# Designing an antibody Fv against a bacterial DUF86 domain-containing protein

Target: MELLQKLKLLEENISILENIKEHVKLEDITANKRYEWELRYGLFESIQIIIDVSCKVTSYYNLGNPKNYRECIELLGKFNYINASHIKKYISMIGLRNLLIHEYATIDSEKLYDFLNSIDDFKNFIEEIRSNI

Starting Fv: VH: QVQLQQSGPELVRPGVSVKISCKGSGHTLDYTVIHWVRQSHVKSLEWIGVIAPFLGVINYNQRFKGKATMTVDKSSSTAYLELARLTSEDSAIYYCSRSRAYLDEKEVYWGQGTTLTVSS VL: DIMLTQSPLSLPVSLGDQASISCRSSQGLLLIYGYNGLEWYLQKPGQSPKLLIYKASTRASGVPDRFSGSGSGTDFILKISRVEAEDLGVYYCFQLFQSPLTFGGGTKLEIK

A model of the two together, with the target as the first chain:
């Protein structure tokens, strides 16, 4: 099942991001480009999986005809596949993903490091999807 | 027809501060990234900084730290650039630009510019 | 700071000519996502800049296909296959690879 494989990949990415949060300091990010790249790509890929899963669940259960990534998440909330109180957080992740790829240099290392706090949101997404599919 | 409307020209004495506004119409500020840029005859285009209020991102060009302050009023869809301790070297046209992504397509809109003249 | 050097500074053309504008970066601009953090803007006389190309080679919406961007790493080119009167103005490259974000010095496309 492609959906379950994507959720497993997201779990693997979360483990990597947790390892970074636990063992890599902000000063290591500023001093070593490889850590910055790992963090940037790990955040990007995790959010992209959330988007892909959201749109795939929307299609599989025929929840609507979304015209963009935001609408996929909104439909999941409308039909209770994710917690409606979390919709704003998940939608803001689309904004972060767009910033990472279209406005690469606008996020400094301190702010990038702060986005490791999104790991709990990634975990919540997995739990919510699994509970309702 | 997205339009960014900036406040009008400013003629000021050295040492004062000014606050330039940039108001968007036809769109919400959701997921909008706002850049401030100035243009002078001598240095052409200079990037001042960027603000993305929905993510709490603020990043200034080091050359403008202490000079420029960027803020956004979400309720009025208005971005502000405040410039402090003005000198004649700050005379330029100041632009706001707003970017957003729709799927993977990038869209960028610019205000009309605000001319700032600092004269003694 | 990343320096972007454009050449030529002024490019006189006849309408219908092909034009090429170069932008050279002091550092590589290839992002981890596999594309370059470089954009091209056109500023027509008396107007604000307008985005033409992003990711070095992707045309923005509404930009005619006579505009094309190419290059990677440190060397980038904007080409106009048949210059029209509306294409006249100053072209700027702009990098989003590293803060502070920086512009090239500009290339003025003008009638010969």

All structures and binding outcomes here are computed, not measured. Binder residues are marked HC (heavy chain) or LC (light chain), and each chain is numbered sequentially.

## Around target S92, Y41 and A105

HC F54 grazes target S92, while LC L96 packs on target E103 and shares a backbone hydrogen bond with A105. Is complex formation favored or disfavored by HC F54L with LC L96I?

Prediction: Neither, so the parent sequence stays. HC L54 packs on target S92, and LC I96 loses E103 but keeps the backbone bond. These small hydrophobic changes may offset each other.

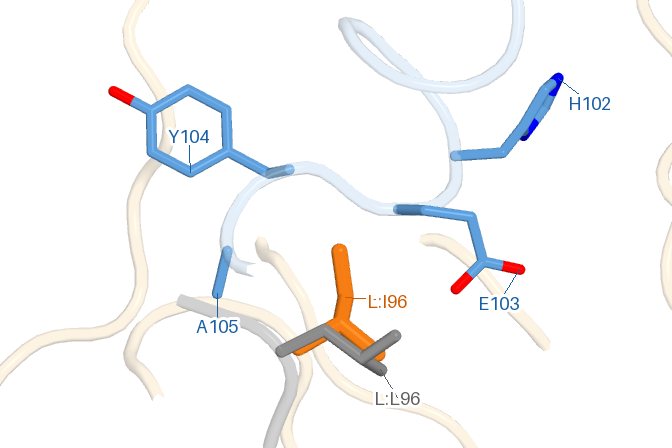
LC L96I near target H102, E103, Y104 and A105, with the old side chain gray, the new one orange and the target blue. Each close-up shows one of several predicted models, with close polar atoms joined by dashes; only those that persist from model to model count as bonds in the text.

LC Y33 packs on target Y41, F44, L100, I101 and Y104, while LC G37 has no steady contact. Does LC Y33F with LC G37L improve on the parent sequence?

Prediction: Yes, and both swaps carry forward. LC F33 keeps target Y41 and I101, and LC L37 reaches H102 and Y104. Shedding a hydroxyl and adding a nonpolar side chain may suit this ring-rich surface, though neither swap is tested alone.

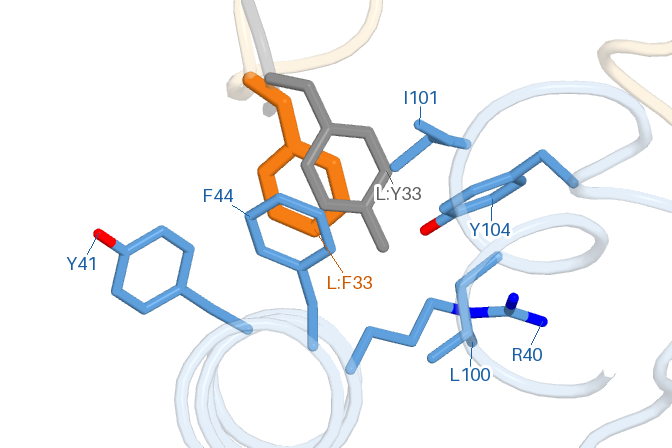
LC Y33F among target R40, Y41, F44, L100, I101 and Y104.

LC S99 only brushes target A105. Would the LC S99D mutant be preferred over the parent sequence?

Prediction: No, the parent sequence binds far better. The mutant has no reliable modelled placement, so its contacts offer no explanation. A carboxylate may be costly to bury beside the target's alanine.

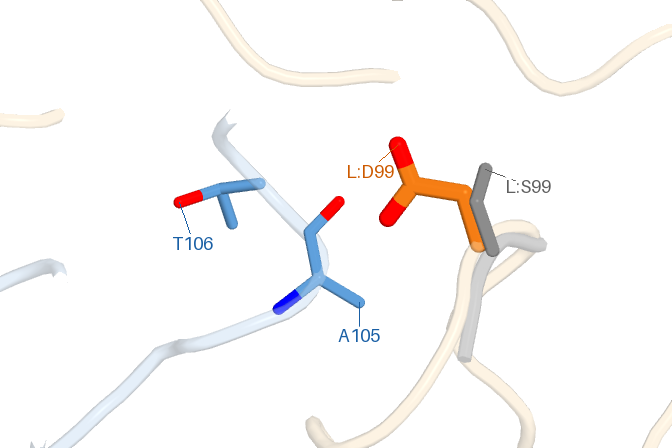
LC S99D laid onto the parent's pose, near target A105 and T106.

HC L55 packs on target S92, L96, L99 and F115, and its backbone hydrogen-bonds to K111. HC V57 packs on that same lysine. Do HC L55Q and HC V57L favor or disfavor the complex?

Prediction: They strongly disfavor it and are dropped. No convincing bound arrangement emerges. A polar amide probably suits this greasy patch poorly, but the larger HC L57 could also contribute.

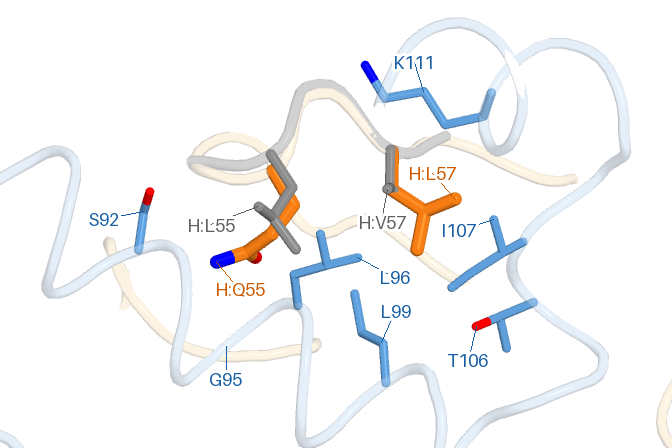
HC L55Q and HC V57L near target S92, G95, L96, L99, T106, I107 and K111.

## Around target R70 and I101

HC Y31 lies against target R70, I91 and S92, and LC I32 against target W37. Is HC Y31Q with LC I32L an improvement?

Prediction: No, it is a step backward. LC L32 keeps target W37, whereas HC Q31 merely grazes R70. Losing the broad aromatic face is the likelier cause.

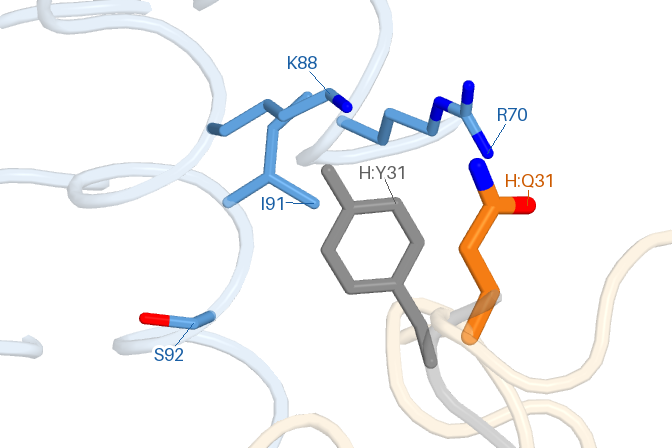
HC Y31Q beside target R70, K88, I91 and S92.

LC F97 makes only glancing contact with target Y104 and A105. Would LC F97V be preferred for engaging the target?

Prediction: No, the two bind about equally, and the parent sequence stays. Valine touches the same residues just as lightly, while heavy-chain contacts are both gained and lost. The ring appears dispensable.

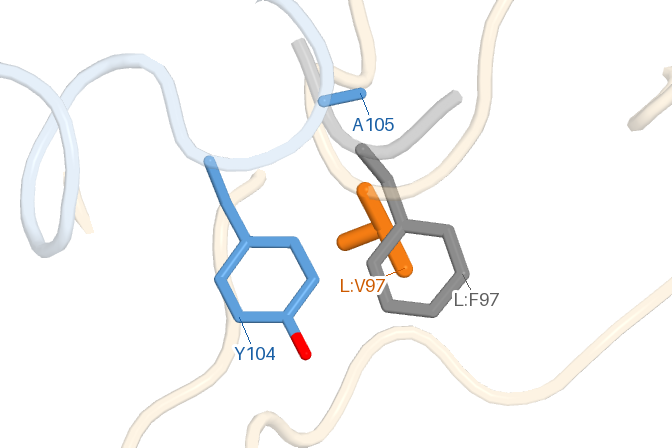
LC F97V near target Y104 and A105.

LC L31 rests on target Y104, and LC L96 on target E103, with its backbone bonded to A105. Is the complex favored or disfavored by LC L31F with LC L96R?

Prediction: Disfavored, and both are dropped. LC F31 adds target I101, and LC R96 forms a salt bridge with E103, but the backbone bond to A105 disappears. The new charge pair may not repay that loss and the cost of burying arginine.

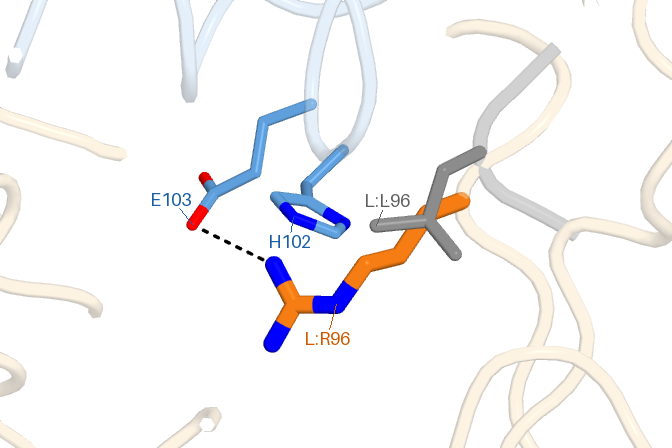
LC L96R beside target H102 and E103.

HC Y102 packs on target R70, and LC Y35 on target I101. Does HC Y102F with LC Y35R improve on the parent sequence?

Prediction: No, the mutant fares worse. HC F102 still meets target R70, but LC R35 hardly reaches I101. Replacing a ring with a charge beside isoleucine is the more plausible cause, though the lost HC hydroxyl may matter too.

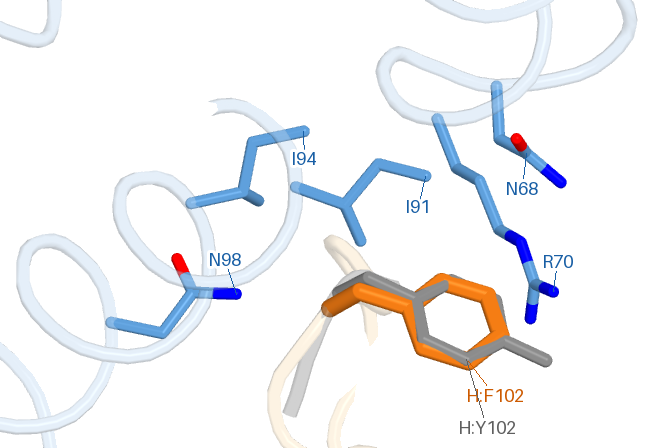
HC Y102F near target N68, R70, I91, I94 and N98.

HC F54 now covers target S92 and G95, while LC L96 holds target E103 and the A105 backbone. Would HC F54W with LC L96I be preferred?

Prediction: No, the parent sequence binds far better. HC W54 keeps both contacts and adds a hydrogen bond to target S92, but HC L55 loses that serine. LC I96 shifts onto target H102, which LC L37 leaves. Since LC L96I was tolerated in an earlier pairing, crowding by tryptophan is a reasonable suspicion, although the contacts do not explain so large a drop.

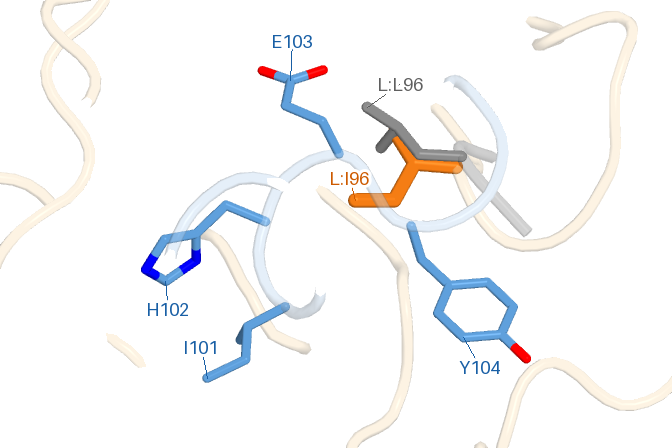
LC L96I near target I101, H102, E103 and Y104.

With HC F54 on target S92 and G95, and HC Y102 on target R70, do HC F54L and HC Y102N favor or disfavor the complex?

Prediction: They strongly disfavor it and are discarded. HC L54 keeps only target S92, HC N102 leaves R70 to skim K67 and N68, and HC L103 loses its backbone bond to N98. HC F54L was tolerated in an earlier pairing, which points tentatively to asparagine, with neither a ring nor a charge to hold arginine.

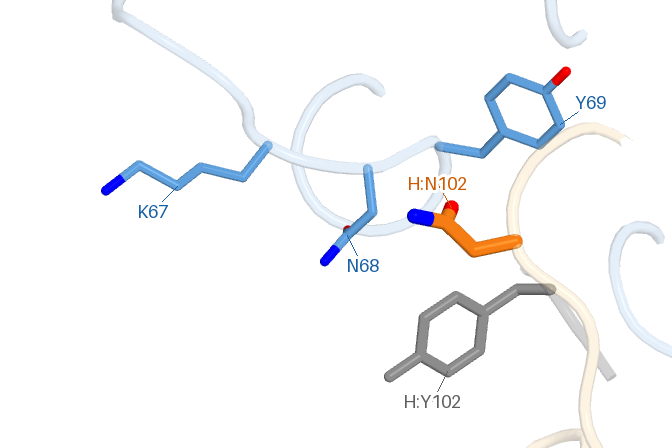
HC Y102N near target K67, N68 and Y69, with the old binder laid onto the new pose.

## Around target H102 and Y104

LC F97 sits just within reach of target Y104 and A105. Is LC F97L an improvement on the parent sequence?

Prediction: Yes, and it carries forward. LC L97 packs against target Y104. Leucine plausibly fits where valine is too short and phenylalanine too rigid.

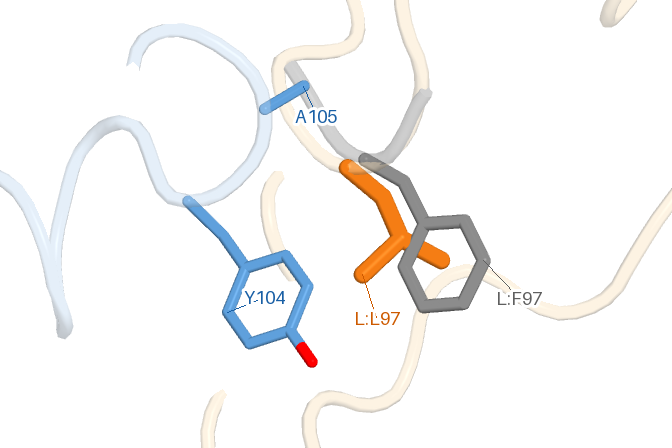
LC F97L beside target Y104 and A105.

HC S99 scarcely touches target E103, while HC Y102 packs on target R70 and I94. Would HC S99Y with HC Y102D be preferred?

Prediction: Yes, the mutant binds better and becomes the parent sequence. HC Y99 packs on target L99 and E103 and hydrogen-bonds to H102. HC D102 forms a salt bridge with target R70, which asparagine could not, although HC R100 now brings a like charge nearby. Filled space and charge pairing may both help, but their shares cannot be separated.

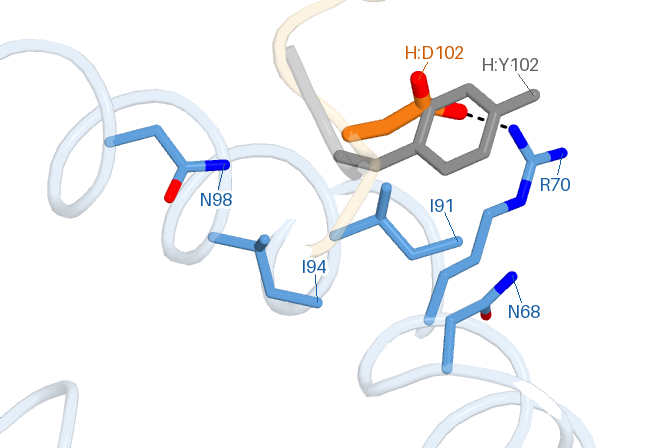
HC Y102D near target N68, R70, I91, I94 and N98.

HC F54 lies over target S92 and G95. LC L96 packs on target E103 and makes backbone bonds with Y104 and A105. Is the complex favored or disfavored by HC F54Q with LC L96W?

Prediction: Disfavored, so neither is kept. HC Q54 only grazes target S92. LC W96 spreads across target H102, E103 and T106 but loses the Y104 backbone bond. Either reduced hydrophobic cover or added bulk could be responsible.

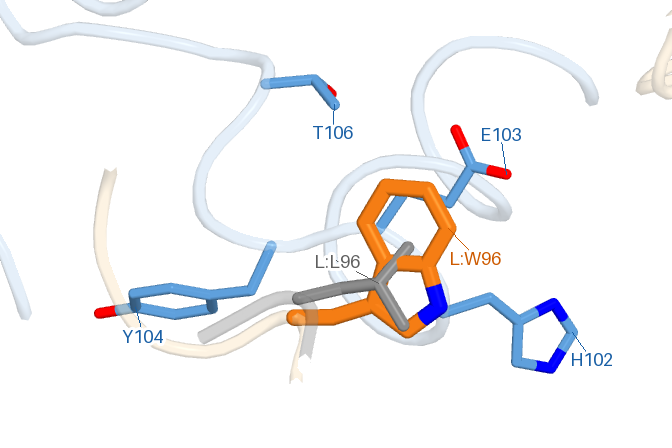
LC L96W among target H102, E103, Y104 and T106.

HC N59 hydrogen-bonds to the backbone of target A105. Does HC N59W improve on the parent sequence?

Prediction: No, it is a setback. HC W59 gives up that bond and leans on target D108. A ring against a carboxylate seems a poor exchange for a well-placed amide.

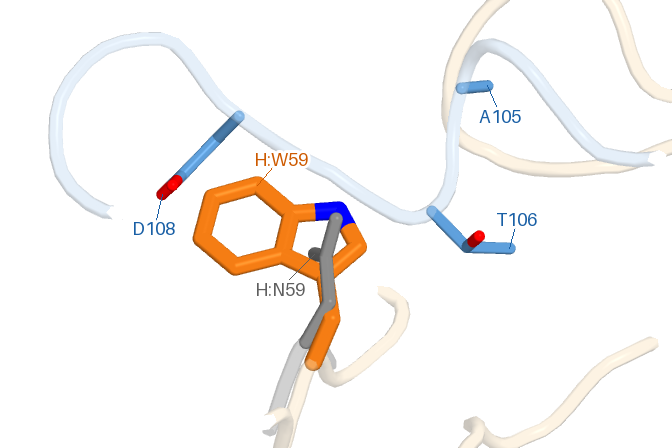
HC N59W near target A105, T106 and D108.

LC L37 packs on target H102 and Y104, and framework residue LC Y54 on H102. Would LC L37P with LC Y54S be preferred?

Prediction: No, neither binds better, and the parent sequence stays. Both positions lose steady contact, while HC Y99 moves its hydrogen bond from target H102 to E103 and LC I32 moves from W37 to I101. Such rearrangements may compensate, suggesting that this packing on H102 is replaceable.

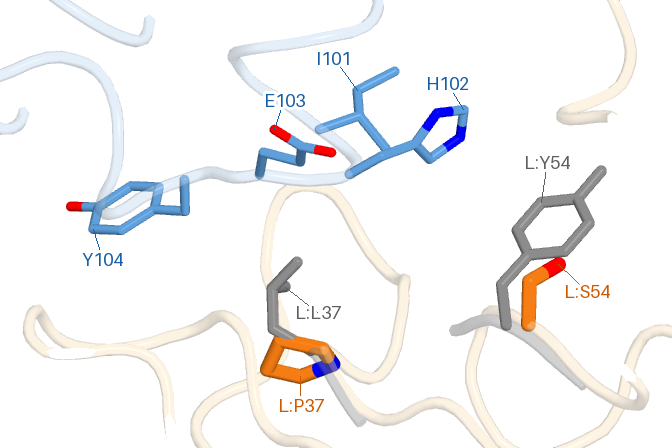
LC L37P and LC Y54S near target I101, H102, E103 and Y104.

## The whole interface

The best design carries LC Y33F, LC G37L, LC F97L, HC S99Y and HC Y102D. It is predicted to bind far better than the start, with a confidently modelled interface.

Final Fv: VH: QVQLQQSGPELVRPGVSVKISCKGSGHTLDYTVIHWVRQSHVKSLEWIGVIAPFLGVINYNQRFKGKATMTVDKSSSTAYLELARLTSEDSAIYYCSRYRADLDEKEVYWGQGTTLTVSS VL: DIMLTQSPLSLPVSLGDQASISCRSSQGLLLIFGYNLLEWYLQKPGQSPKLLIYKASTRASGVPDRFSGSGSGTDFILKISRVEAEDLGVYYCFQLLQSPLTFGGGTKLEIK

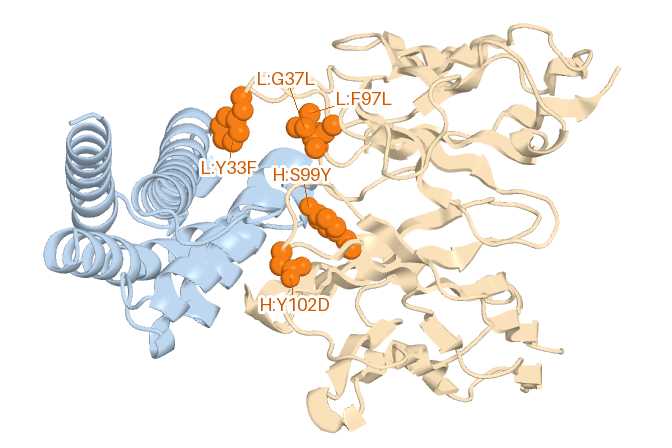
The final complex, with the target pale blue, the binder pale orange and side chains that differ from the start as orange spheres.

The predictions favor hydrophobic cover on the target's helices: HC Y31 on I91 and S92, HC F54 on S92 and G95, and HC L55 on L96 and F115. On the light chain, they favor the rings of LC F33 and LC Y35 around target I101, and leucine at LC 97 against Y104.

Polar groups fare best with a definite partner: HC D102 with target R70, HC Y99 with H102, HC H35 and HC K106 with E103, and HC N59 with the A105 backbone. Leucine at LC 96 preserves backbone bonds to target Y104 and A105.

The clearest swaps to avoid are aspartate at LC 99 and tryptophan at HC 59. Paired swaps also argue, less directly, against glutamine at HC 31, 54 or 55, asparagine at HC 102, arginine at LC 35 or 96, and tryptophan at HC 54 or LC 96.